# Edits to an antibody Fv against the copper chaperone CopZ

The target was the copper chaperone CopZ from the Bacteroidota/Chlorobiota group, possibly one domain of it.

Target sequence: MLTIIKSEKRVQVWVFKTNIRFKKDLLLIAPLLNRTSAILNWNVDRGDVDKVLRIESLHLQAQQIIDLVQQAGYHCEELPD

Starting Fv, numbered sequentially along each chain: VH: DVKLVESGGGLVKPGGSLKLSCAASGFTFSDYFMSWVRQTPEKRLEWVAIIRSDGSKQYYSDSVKGRFTISRDNAKNTLYLQMSSLKSEDTAMYYCTRVEFGSSNPYLKGYWGQGTSVTVSS VL: DIQMTQSPASLSASVGETVTITCRASGNILGELAWYQQKQGKSPQLLVYNAYNLADGVPSRFSGSGSGTQYSLKINSLQPEDFGSYYCQHKLIYPYTFGGGTKLEIK

Folding the sequences together gives this model.
Amino acid sequence: MLTIIKSEKRVQVWVFKTNIRFKKDLLLIAPLLNRTSAILNWNVDRGDVDKVLRIESLHLQAQQIIDLVQQAGYHCEELPD
Amino acid sequence: DVKLVESGGGLVKPGGSLKLSCAASGFTFSDYFMSWVRQTPEKRLEWVAIIRSDGSKQYYSDSVKGRFTISRDNAKNTLYLQMSSLKSEDTAMYYCTRVEFGSSNPYLKGYWGQGTSVTVSS
Amino acid sequence: DIQMTQSPASLSASVGETVTITCRASGNILGELAWYQQKQGKSPQLLVYNAYNLADGVPSRFSGSGSGTQYSLKINSLQPEDFGSYYCQHKLIYPYTFGGGTKLEIK
């Protein structure tokens, strides 16, 4: 998690354990994440045992991101630093 | 002081084109996403488009997708909206807005320009 | 797309009264909701962001509440300057849709 930047925008990095495993899962989640205004960038490491979702966001907190991913039907829990 | 001033509105016939400008001052323009919002004669507010701070991505409402292009010139601190294939439904006051992503900022005011009027009529 | 249903469409009230305006979202917007005030002939002004937070300079008689799909703006002890139109907007996913508005008139 990035500290608060002194500029007028704040960019935070969050990482999550997920079950986003297959290409079809990416096809379902990508439109949602791409349309989420405060999410600047994201990726999923499907080669990792935890299927790590990395999110760069402006103001969204971990729980909001978790709720968003779970609404799409996928498991999502915050990984410890 | 943050200031947003729209210009370029006017009367245009259906199918025509118009380019709106928004001059920004009082803040670091290149740090902010910018947006166009319009208000119809019936007083409905409709989000039109948003552009990222570096201009790398744009998003549009379905009603304008393919007809309008949002752009910015960070060297000139100016936001643009190129409108083409205009329809009567595009008649509105067009506002330039600075996008606010703050979560607990006690100084957040929300910044909108005064608007520029676009009338599309035969 | 998420639709915002705002009610009531119009409201008459007296100075000193307390009023509540509501917005319902067609899907969970996770508290990503703003409230705006618009006085006749002026551009909209931000009142509340993230459902609860008052914008700078907004009097404490305004308050926002709600979660999930249902949100409210409460105005305690109405003042003459509070009459005008009010709009909600969600800011979770594009498009950022607005409610239909509420015109608050003096009784």
């Amino acid at each position: 998690m990035l500290t608060i930047i002194k500029s007028e925008k704040r960019v935070q990095v969050w990482v999550f354990k997920t079950n986003i495993r297959f290409k079809k899962d990416l096809l379902l989640i990508a439109p949602l994440l791409n349309r989420t205004s405060a999410i600047l960038n994201w990726n999923v490491d499907r080669g990792d045992v935890d299927k790590v979702l990395r999110i760069e966001s402006l103001h969204l907190q971990a729980q909001q991101i978790i709720d968003l991913v779970q609404q799409a039907g996928y498991h999502c829990e915050e990984l410890p630093d | 002081d943050v200031k947003l001033v729209e210009s370029g509105g006017g009367l245009v016939k259906p199918g025509g084109s118009l380019k709106l400008s928004c001059a920004a001052s009082g803040f670091t323009f290149s740090d902010y996403f910018m947006s166009w919002v319009r208000q119809t004669p019936e007083k409905r507010l409709e989000w039109v488009a948003i552009i990222r701070s570096d201009g790398s991505k744009q998003y549009y409402s379905d009603s304008v997708k393919g007809r309008f292009t949002i752009s910015r010139d960070n060297a000139k601190n100016t936001l643009y909206l190129q409108m083409s294939s205009l329809k009567s439904e595009d008649t509105a006051m067009y506002y330039c807005t600075r996008v606010e992503f703050g979560s607990s900022n006690p100084y957040l005011k929300g910044y909108w320009g005064q608007g520029t009027s676009v009338t599309v009529s035969s | 797309d998420i639709q915002m249903t705002q009610s009531p469409a119009s409201l008459s009230a007296s100075v000193g009264e307390t009023v509540t305006i509501t917005c319902r979202a067609s899907g969970n917007i996770l508290g990503e909701l703003a409230w705006y005030q618009q006085k006749q002939g002026k551009s909209p002004q931000l009142l509340v962001y993230n459902a609860y937070n008052l914008a700078d300079g907004v009097p404490s008689r305004f308050s926002g509440s709600g979660s999930g799909t249902q949100y409210s703006l409460k105005i305690n002890s109405l003042q003459p300057e509070d009459f005008g139109s009010y709009y909600c907007q969600h800011k979770l996913i594009y498009p950022y849709t607005f409610g239909g508005g509420t015109k608050l008139e003096i009784k």

Every structure and every effect on binding described here came from computation, not experiment.

## Trial 1: VH F33Q and F101P

VH Phe33, in CDR-H1, rested on target Leu40. VH Phe101, in CDR-H3, lay against target Ser37, Leu58 and His59, and its backbone hydrogen-bonded to His59. One would expect the F33Q/F101P variant to bind more weakly than the starting design, which remained the running best. No reliable complex emerged. Losing aromatic cover over the target's leucines was a plausible cause, as was proline's constraint on the loop, but the edits could not be separated.

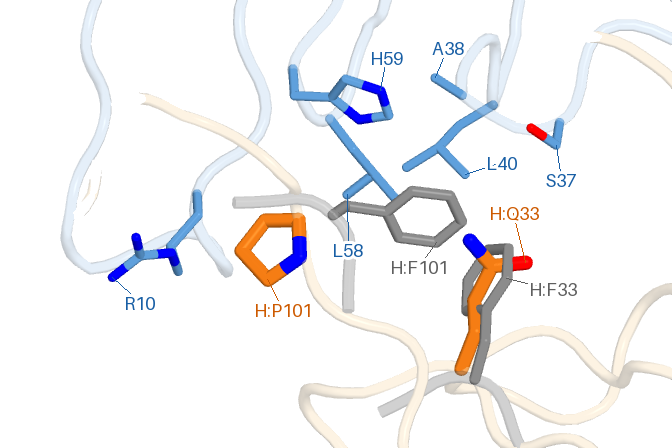
VH F33Q and F101P near target Ser37, Leu40, Leu58 and His59, with old side chains gray, new ones orange and target residues blue. Dashes in these pictures mark polar contacts in a single prediction; the discussion ignores those that don't recur across predictions.

## Trial 2: VH Y59F

VH Tyr59, in CDR-H2, only grazed target Asn34. On the matter of Y59F, predicted binding was essentially unaffected, and the edit was not kept. Phenylalanine grazed Asn34 too, so the hydroxyl appeared dispensable. Elsewhere, VH Tyr32 stopped packing against target Glu8.

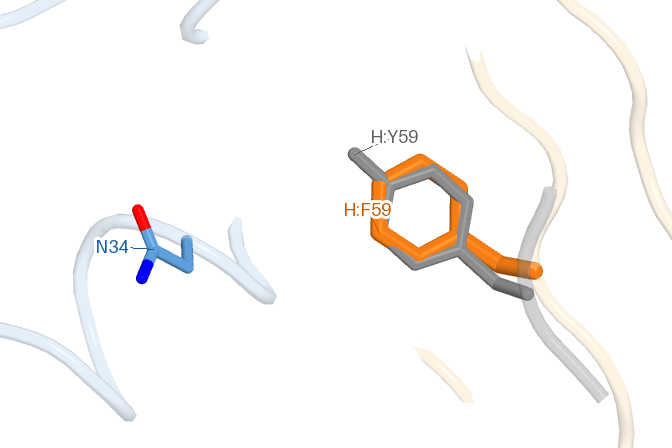
VH Y59F beside target Asn34.

## Trial 3: VH Y32F

VH Tyr32, in CDR-H1, lay against target Glu8 and hydrogen-bonded to it. Introduced into the binder, Y32F left the computed affinity about the same and was not adopted. Phenylalanine held no lasting target contact, which suggested that the link to Glu8 contributed little. A hydrogen bond on an exposed loop often does little more than replace one to water.

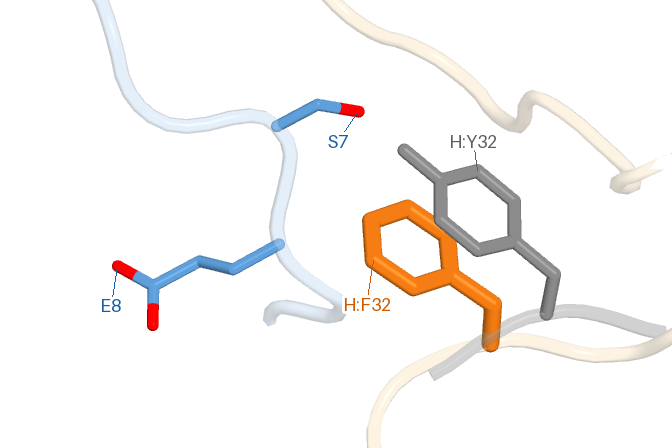
VH Y32F beside target Ser7 and Glu8.

## Trial 4: VH S103K and VL Y94R

VH Ser103, in CDR-H3, brushed target His59. VL Tyr94, in CDR-L3, lay against target Arg35 and Ser37 and hydrogen-bonded through its backbone to Arg35. After S103K and Y94R, the binder was predicted to bind far more loosely, and both were dropped. The complex could not be modelled with confidence. Replacing the ring with a positive charge beside Arg35 may have been costly, though the lysine could also have been responsible.

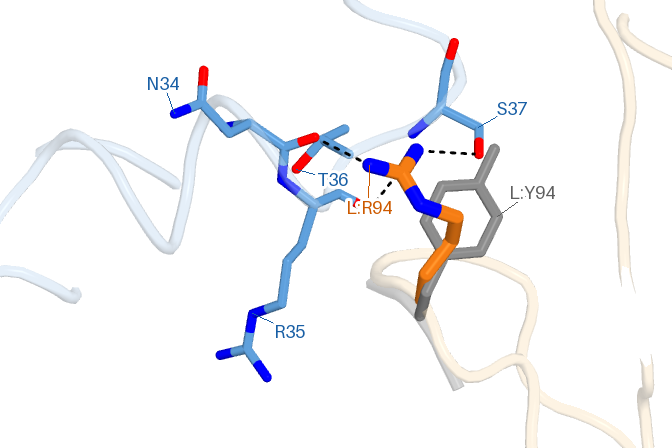
VL Y94R beside target Asn34, Arg35, Thr36 and Ser37.

## Trial 5: VL E32P

VL Glu32, in CDR-L1, hydrogen-bonded to target His59 and Gln64 and rested against His59. With E32P installed, the Fv was predicted to be a far inferior binder, and the running best stood. No dependable binding mode was found. Proline's side chain cannot accept hydrogen bonds, so the likely cost was losing the carboxylate that bridged these polar residues, perhaps compounded by loop distortion.

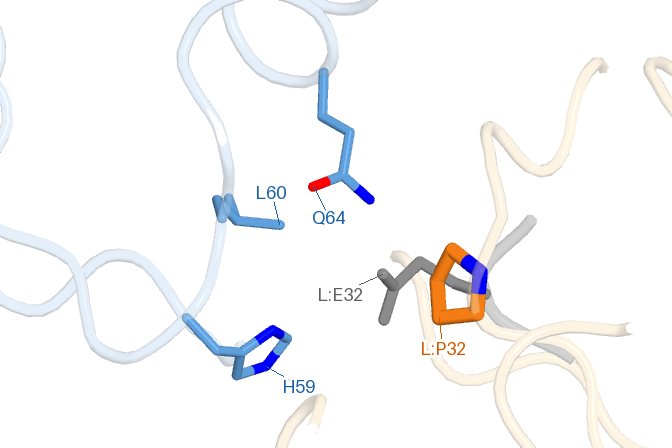
VL E32P beside target His59, Leu60 and Gln64.

## Trial 6: VH R52K

VH Arg52, in CDR-H2, hydrogen-bonded to the backbone of target Ile39 and Leu40 and lay along Leu40. One would expect the R52K variant to bind far more weakly than the running best, so arginine stayed. The variant had no trustworthy placement on the target. Because lysine preserved the charge, the result pointed to arginine's reach and its flat guanidinium group, which can donate hydrogen bonds to neighboring backbone carbonyls.

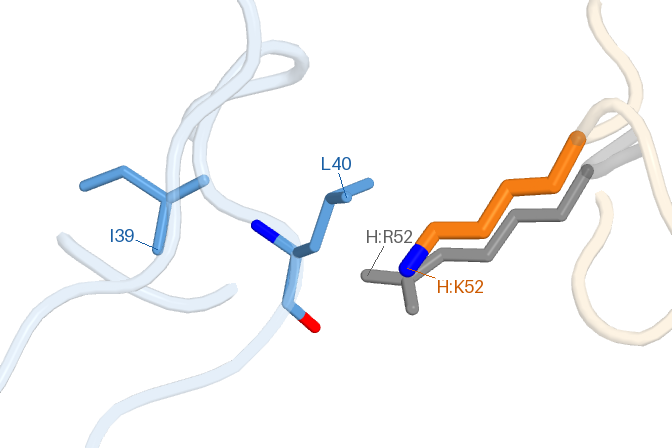
VH R52K beside target Ile39 and Leu40.

## Trial 7: VL L92I

VL Leu92, in CDR-L3, made a backbone-to-backbone hydrogen bond with target Ser37. On the matter of L92I, predicted binding suffered, and leucine was retained. The bound arrangement became uncertain. Isoleucine can make the same backbone bond, so the contacts did not explain the loss. Branching closer to the main chain may have unsettled the loop.

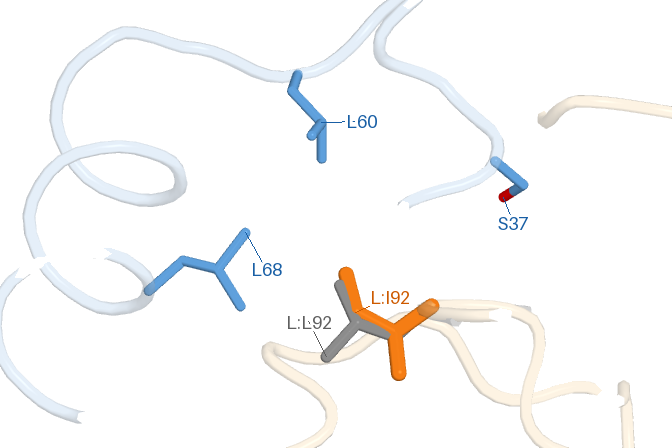
VL L92I near target Ser37, Leu60 and Leu68.

## Trial 8: VH K57Q

VH Lys57, in CDR-H2, had no persistent contact with the target. Introduced into the binder, K57Q roughly conserved the predicted affinity and was not carried forward. Glutamine found no partner either, suggesting that this charge mattered little. The packing of VH Tyr32 on target Glu8 again disappeared.

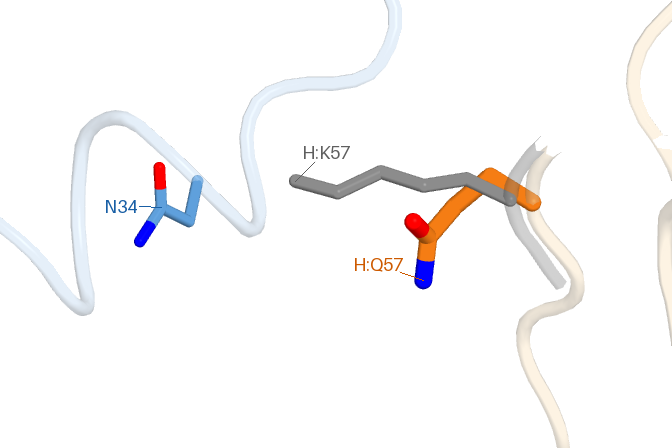
VH K57Q with target Asn34.

## Trial 9: VL I93F

VL Ile93, in CDR-L3, sat against target Arg35 and Thr36. After I93F, the binder was predicted to bind more tightly, and it became the running best. Phenylalanine kept those neighbors and also reached target Leu32 and Leu68, both in helices. Covering this hydrophobic patch apparently outweighed the losses elsewhere: VH Tyr32's packing on target Glu8, VL Asp1's salt bridge with target Arg35, and a hydrogen bond from the VL Tyr94 backbone to that arginine.

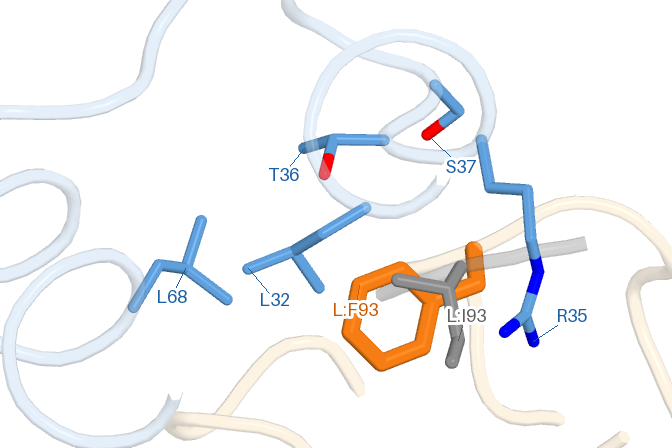
VL I93F among target Leu32, Arg35, Thr36 and Leu68.

## Trial 10: VH N105Y and VL L92R

VH Asn105, in CDR-H3, had only marginal contact with target Ile5, while VL Leu92 hydrogen-bonded through its backbone to target Ser37. With N105Y and L92R installed, the Fv was expected to be a much poorer binder, and neither was kept. No credible complex resulted. The earlier sensitivity of VL position 92 made the long, charged arginine a suspect, but the tyrosine's share was unknown.

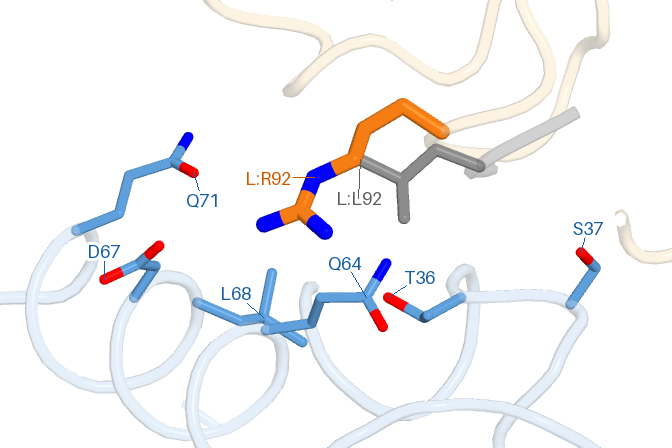
VL L92R near target Thr36, Ser37, Gln64 and Leu68.

## Trial 11: VH R52K and S53T

In the running best, VH Arg52 lay along target Leu40 and hydrogen-bonded to its backbone. Its neighbor VH Ser53 made no consistent target contact. One would expect the R52K/S53T variant to bind far more weakly, and it was set aside. Its position on the target was unresolved. R52K alone had fared similarly, so losing the guanidinium probably sufficed, and threonine offered no evident rescue.

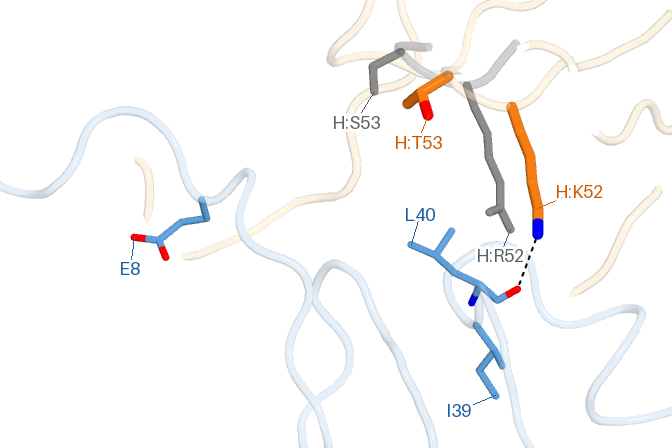
VH R52K and S53T near target Glu8, Ile39 and Leu40.

## Trial 12: VH P106Q and VL F93L

VH Pro106, in CDR-H3, had no stable target contact. VL Phe93 covered target Leu32, Arg35, Thr36 and Leu68. On the matter of P106Q with F93L, predicted binding improved, and the pair entered the running best.

VL Leu93 gave up target Leu68 but kept the other contacts, and VL Asp1's salt bridge and the lost VL Tyr94 backbone bond to target Arg35 both returned. VH Gln106 just skimmed target Ile4 and Ile5. Leucine may have reached the hydrophobic patch without crowding Arg35, or removing proline may have relaxed CDR-H3. Neither edit could take sole credit.

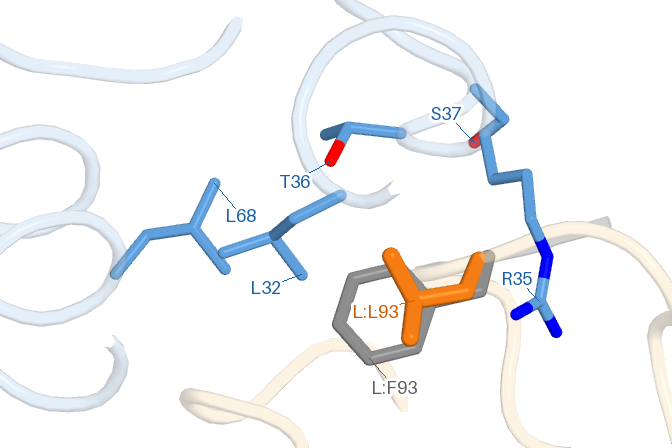
VL F93L among target Leu32, Arg35, Thr36 and Leu68.

## Trial 13: VH S104G and VL N28Y

VH Ser104, in CDR-H3, did not steadily touch the target, and VL Asn28, in CDR-L1, rested on target Gln71. Introduced into the binder, S104G and N28Y compromised the computed affinity and were discarded. Glycine likewise made no lasting contact and tyrosine still met Gln71, so the contacts left the decline unexplained. Added flexibility in CDR-H3 was one possibility.

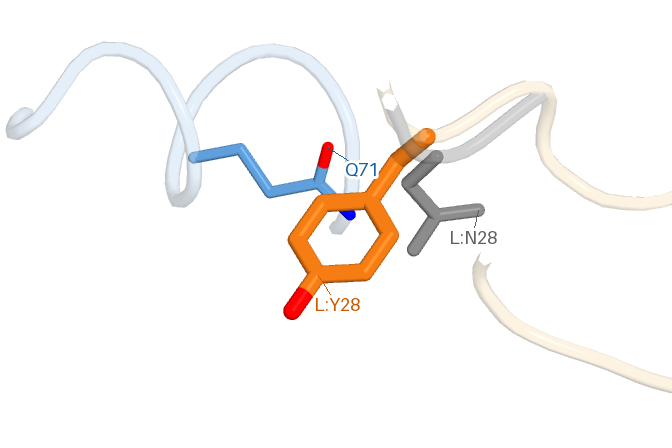
VL N28Y beside target Gln71.

## Trial 14: VH D31Y and VL L93Q

VH Asp31, in CDR-H1, lightly touched target Ser7, Glu8 and Lys9. VL Leu93 sat against target Leu32, Arg35 and Thr36. After D31Y and L93Q, the binder was expected to bind much more loosely, and the running best was unchanged. VH Tyr31 made no sustained contact, and VL Gln93 retained only target Arg35. A polar amide probably suited the hydrophobic patch poorly, although removing a negative charge near target Lys9 could also have hurt.

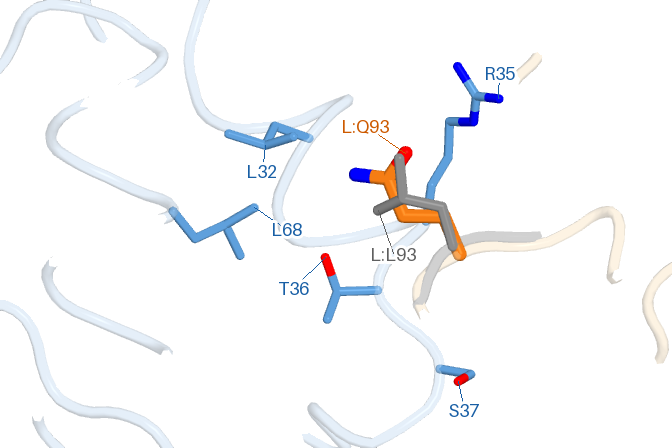
VL L93Q near target Leu32, Arg35, Thr36 and Leu68.

## Trial 15: VH S104Y and Y107D

Neither VH Ser104 nor VH Tyr107, both in CDR-H3, held a steady target contact. With S104Y and Y107D installed, the Fv was predicted to be a superior binder and became the running best.

VH Tyr104 settled against target Lys9, Val11 and Leu58 and formed a backbone-to-backbone hydrogen bond with Leu58, while VH Asp107 stayed unengaged. Elsewhere, VH Asp31 gained a salt bridge with target Lys9, VH Phe33 met target Leu58, and VH Ser103 hydrogen-bonded to target Gln12. The ring plausibly covered nonpolar surface that serine and glycine could not reach, though an indirect effect of Y107D on the loop remained possible.

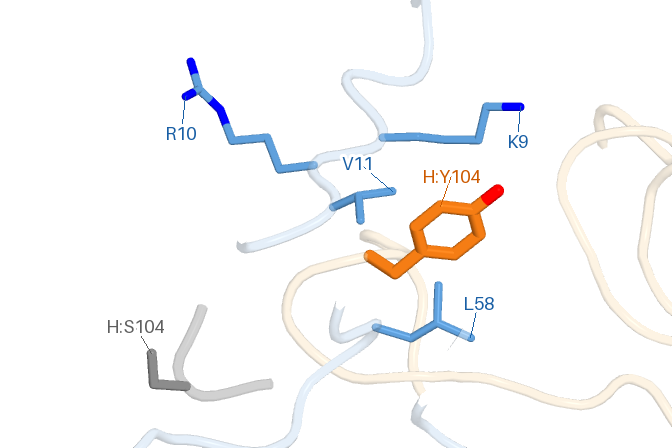
VH S104Y near target Lys9, Arg10, Val11 and Leu58, with the old binder laid onto the new pose.

## Trial 16: VH R52S and VL L92F

VH Arg52 still lay along target Leu40 and bonded to its backbone, and the VL Leu92 backbone still bonded to target Ser37. One would expect the R52S/L92F variant to bind far more weakly than the running best, and both edits were rejected. No convincing complex formed in the prediction. Serine presumably fell short of the Leu40 backbone, and phenylalanine may have disturbed CDR-L3. Both positions had been sensitive alone, so either could have been responsible.

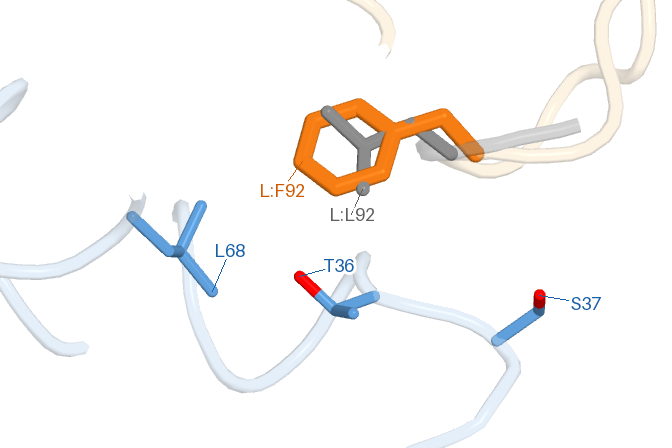
VL L92F near target Thr36, Ser37 and Leu68.

## Trial 17: VL E32Y and Y94Q

VL Glu32 hydrogen-bonded to target His59 and Gln64 and lay against His59 and Leu60. VL Tyr94 rested on target Arg35 and Ser37, with its backbone bonded to Arg35. On the matter of E32Y with Y94Q, predicted binding suffered greatly, and the running best stood. The binding mode was again uncertain. Losing the carboxylate may have been enough, as with E32P, so the cost of removing the Tyr94 ring stayed unknown.

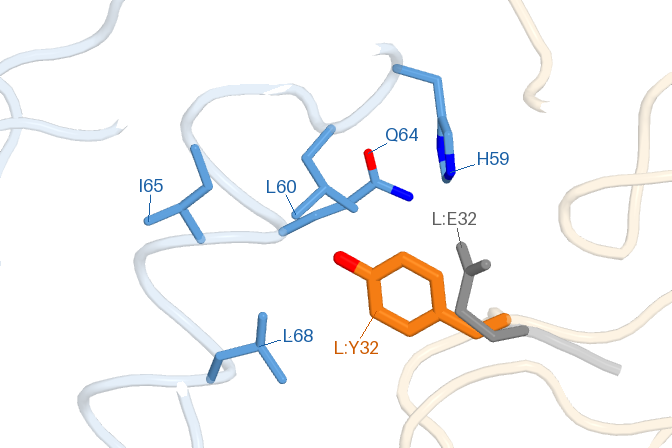
VL E32Y near target His59, Leu60, Gln64, Ile65 and Leu68.

## The overall best design

The best design came from trial 15 and differed from the start by VH S104Y, P106Q and Y107D and VL I93L. It was predicted to bind far better than the starting Fv, with a confidently modelled interface.

Final sequence: VH: DVKLVESGGGLVKPGGSLKLSCAASGFTFSDYFMSWVRQTPEKRLEWVAIIRSDGSKQYYSDSVKGRFTISRDNAKNTLYLQMSSLKSEDTAMYYCTRVEFGSYNQDLKGYWGQGTSVTVSS VL: DIQMTQSPASLSASVGETVTITCRASGNILGELAWYQQKQGKSPQLLVYNAYNLADGVPSRFSGSGSGTQYSLKINSLQPEDFGSYYCQHKLLYPYTFGGGTKLEIK

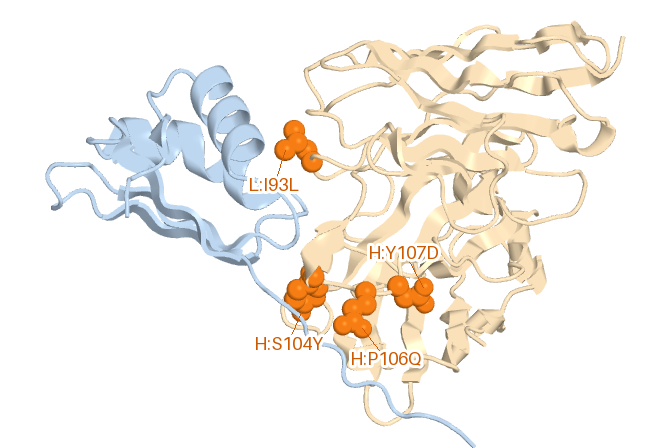
The final complex, with the target pale blue, the binder pale orange and side chains that differ from the start as orange spheres.

## What the predictions favored against CopZ

The predictions favored a CDR-L3 whose backbone, from VL Lys91 to Tyr94, hydrogen-bonded to target Arg35 and Ser37, supported by VL Tyr96 on Ser37 and VL Asp1 on Arg35. VL position 93 wanted a hydrophobic side chain able to reach target Leu32. Phenylalanine improved on isoleucine, and the best design carried leucine. VL position 92 favored leucine even over its isomer.

The clearest polar preferences were arginine at VH 52, for the target Leu40 backbone, and glutamate at VL 32, for target His59 and Gln64. Beside the latter, VL Leu30 covered the target helix at Gln64, Asp67 and Leu68. Around target Leu58, the favored design placed aromatic rings at VH 33, 101 and 104, with VH Asp31 pairing with nearby target Lys9.

The predictions argued against replacing VH Arg52, VL Glu32 or VL Leu92, even conservatively where that was tried. On weaker evidence from paired edits, they also disfavored a polar residue at VL 93 and removing the rings of VH Phe33, VH Phe101 or VL Tyr94. Mild edits at VH 32, 57 and 59 changed little. The computed gains came with hydrophobic side chains that extended onto the target's nonpolar patches while the central hydrogen bonds stayed in place.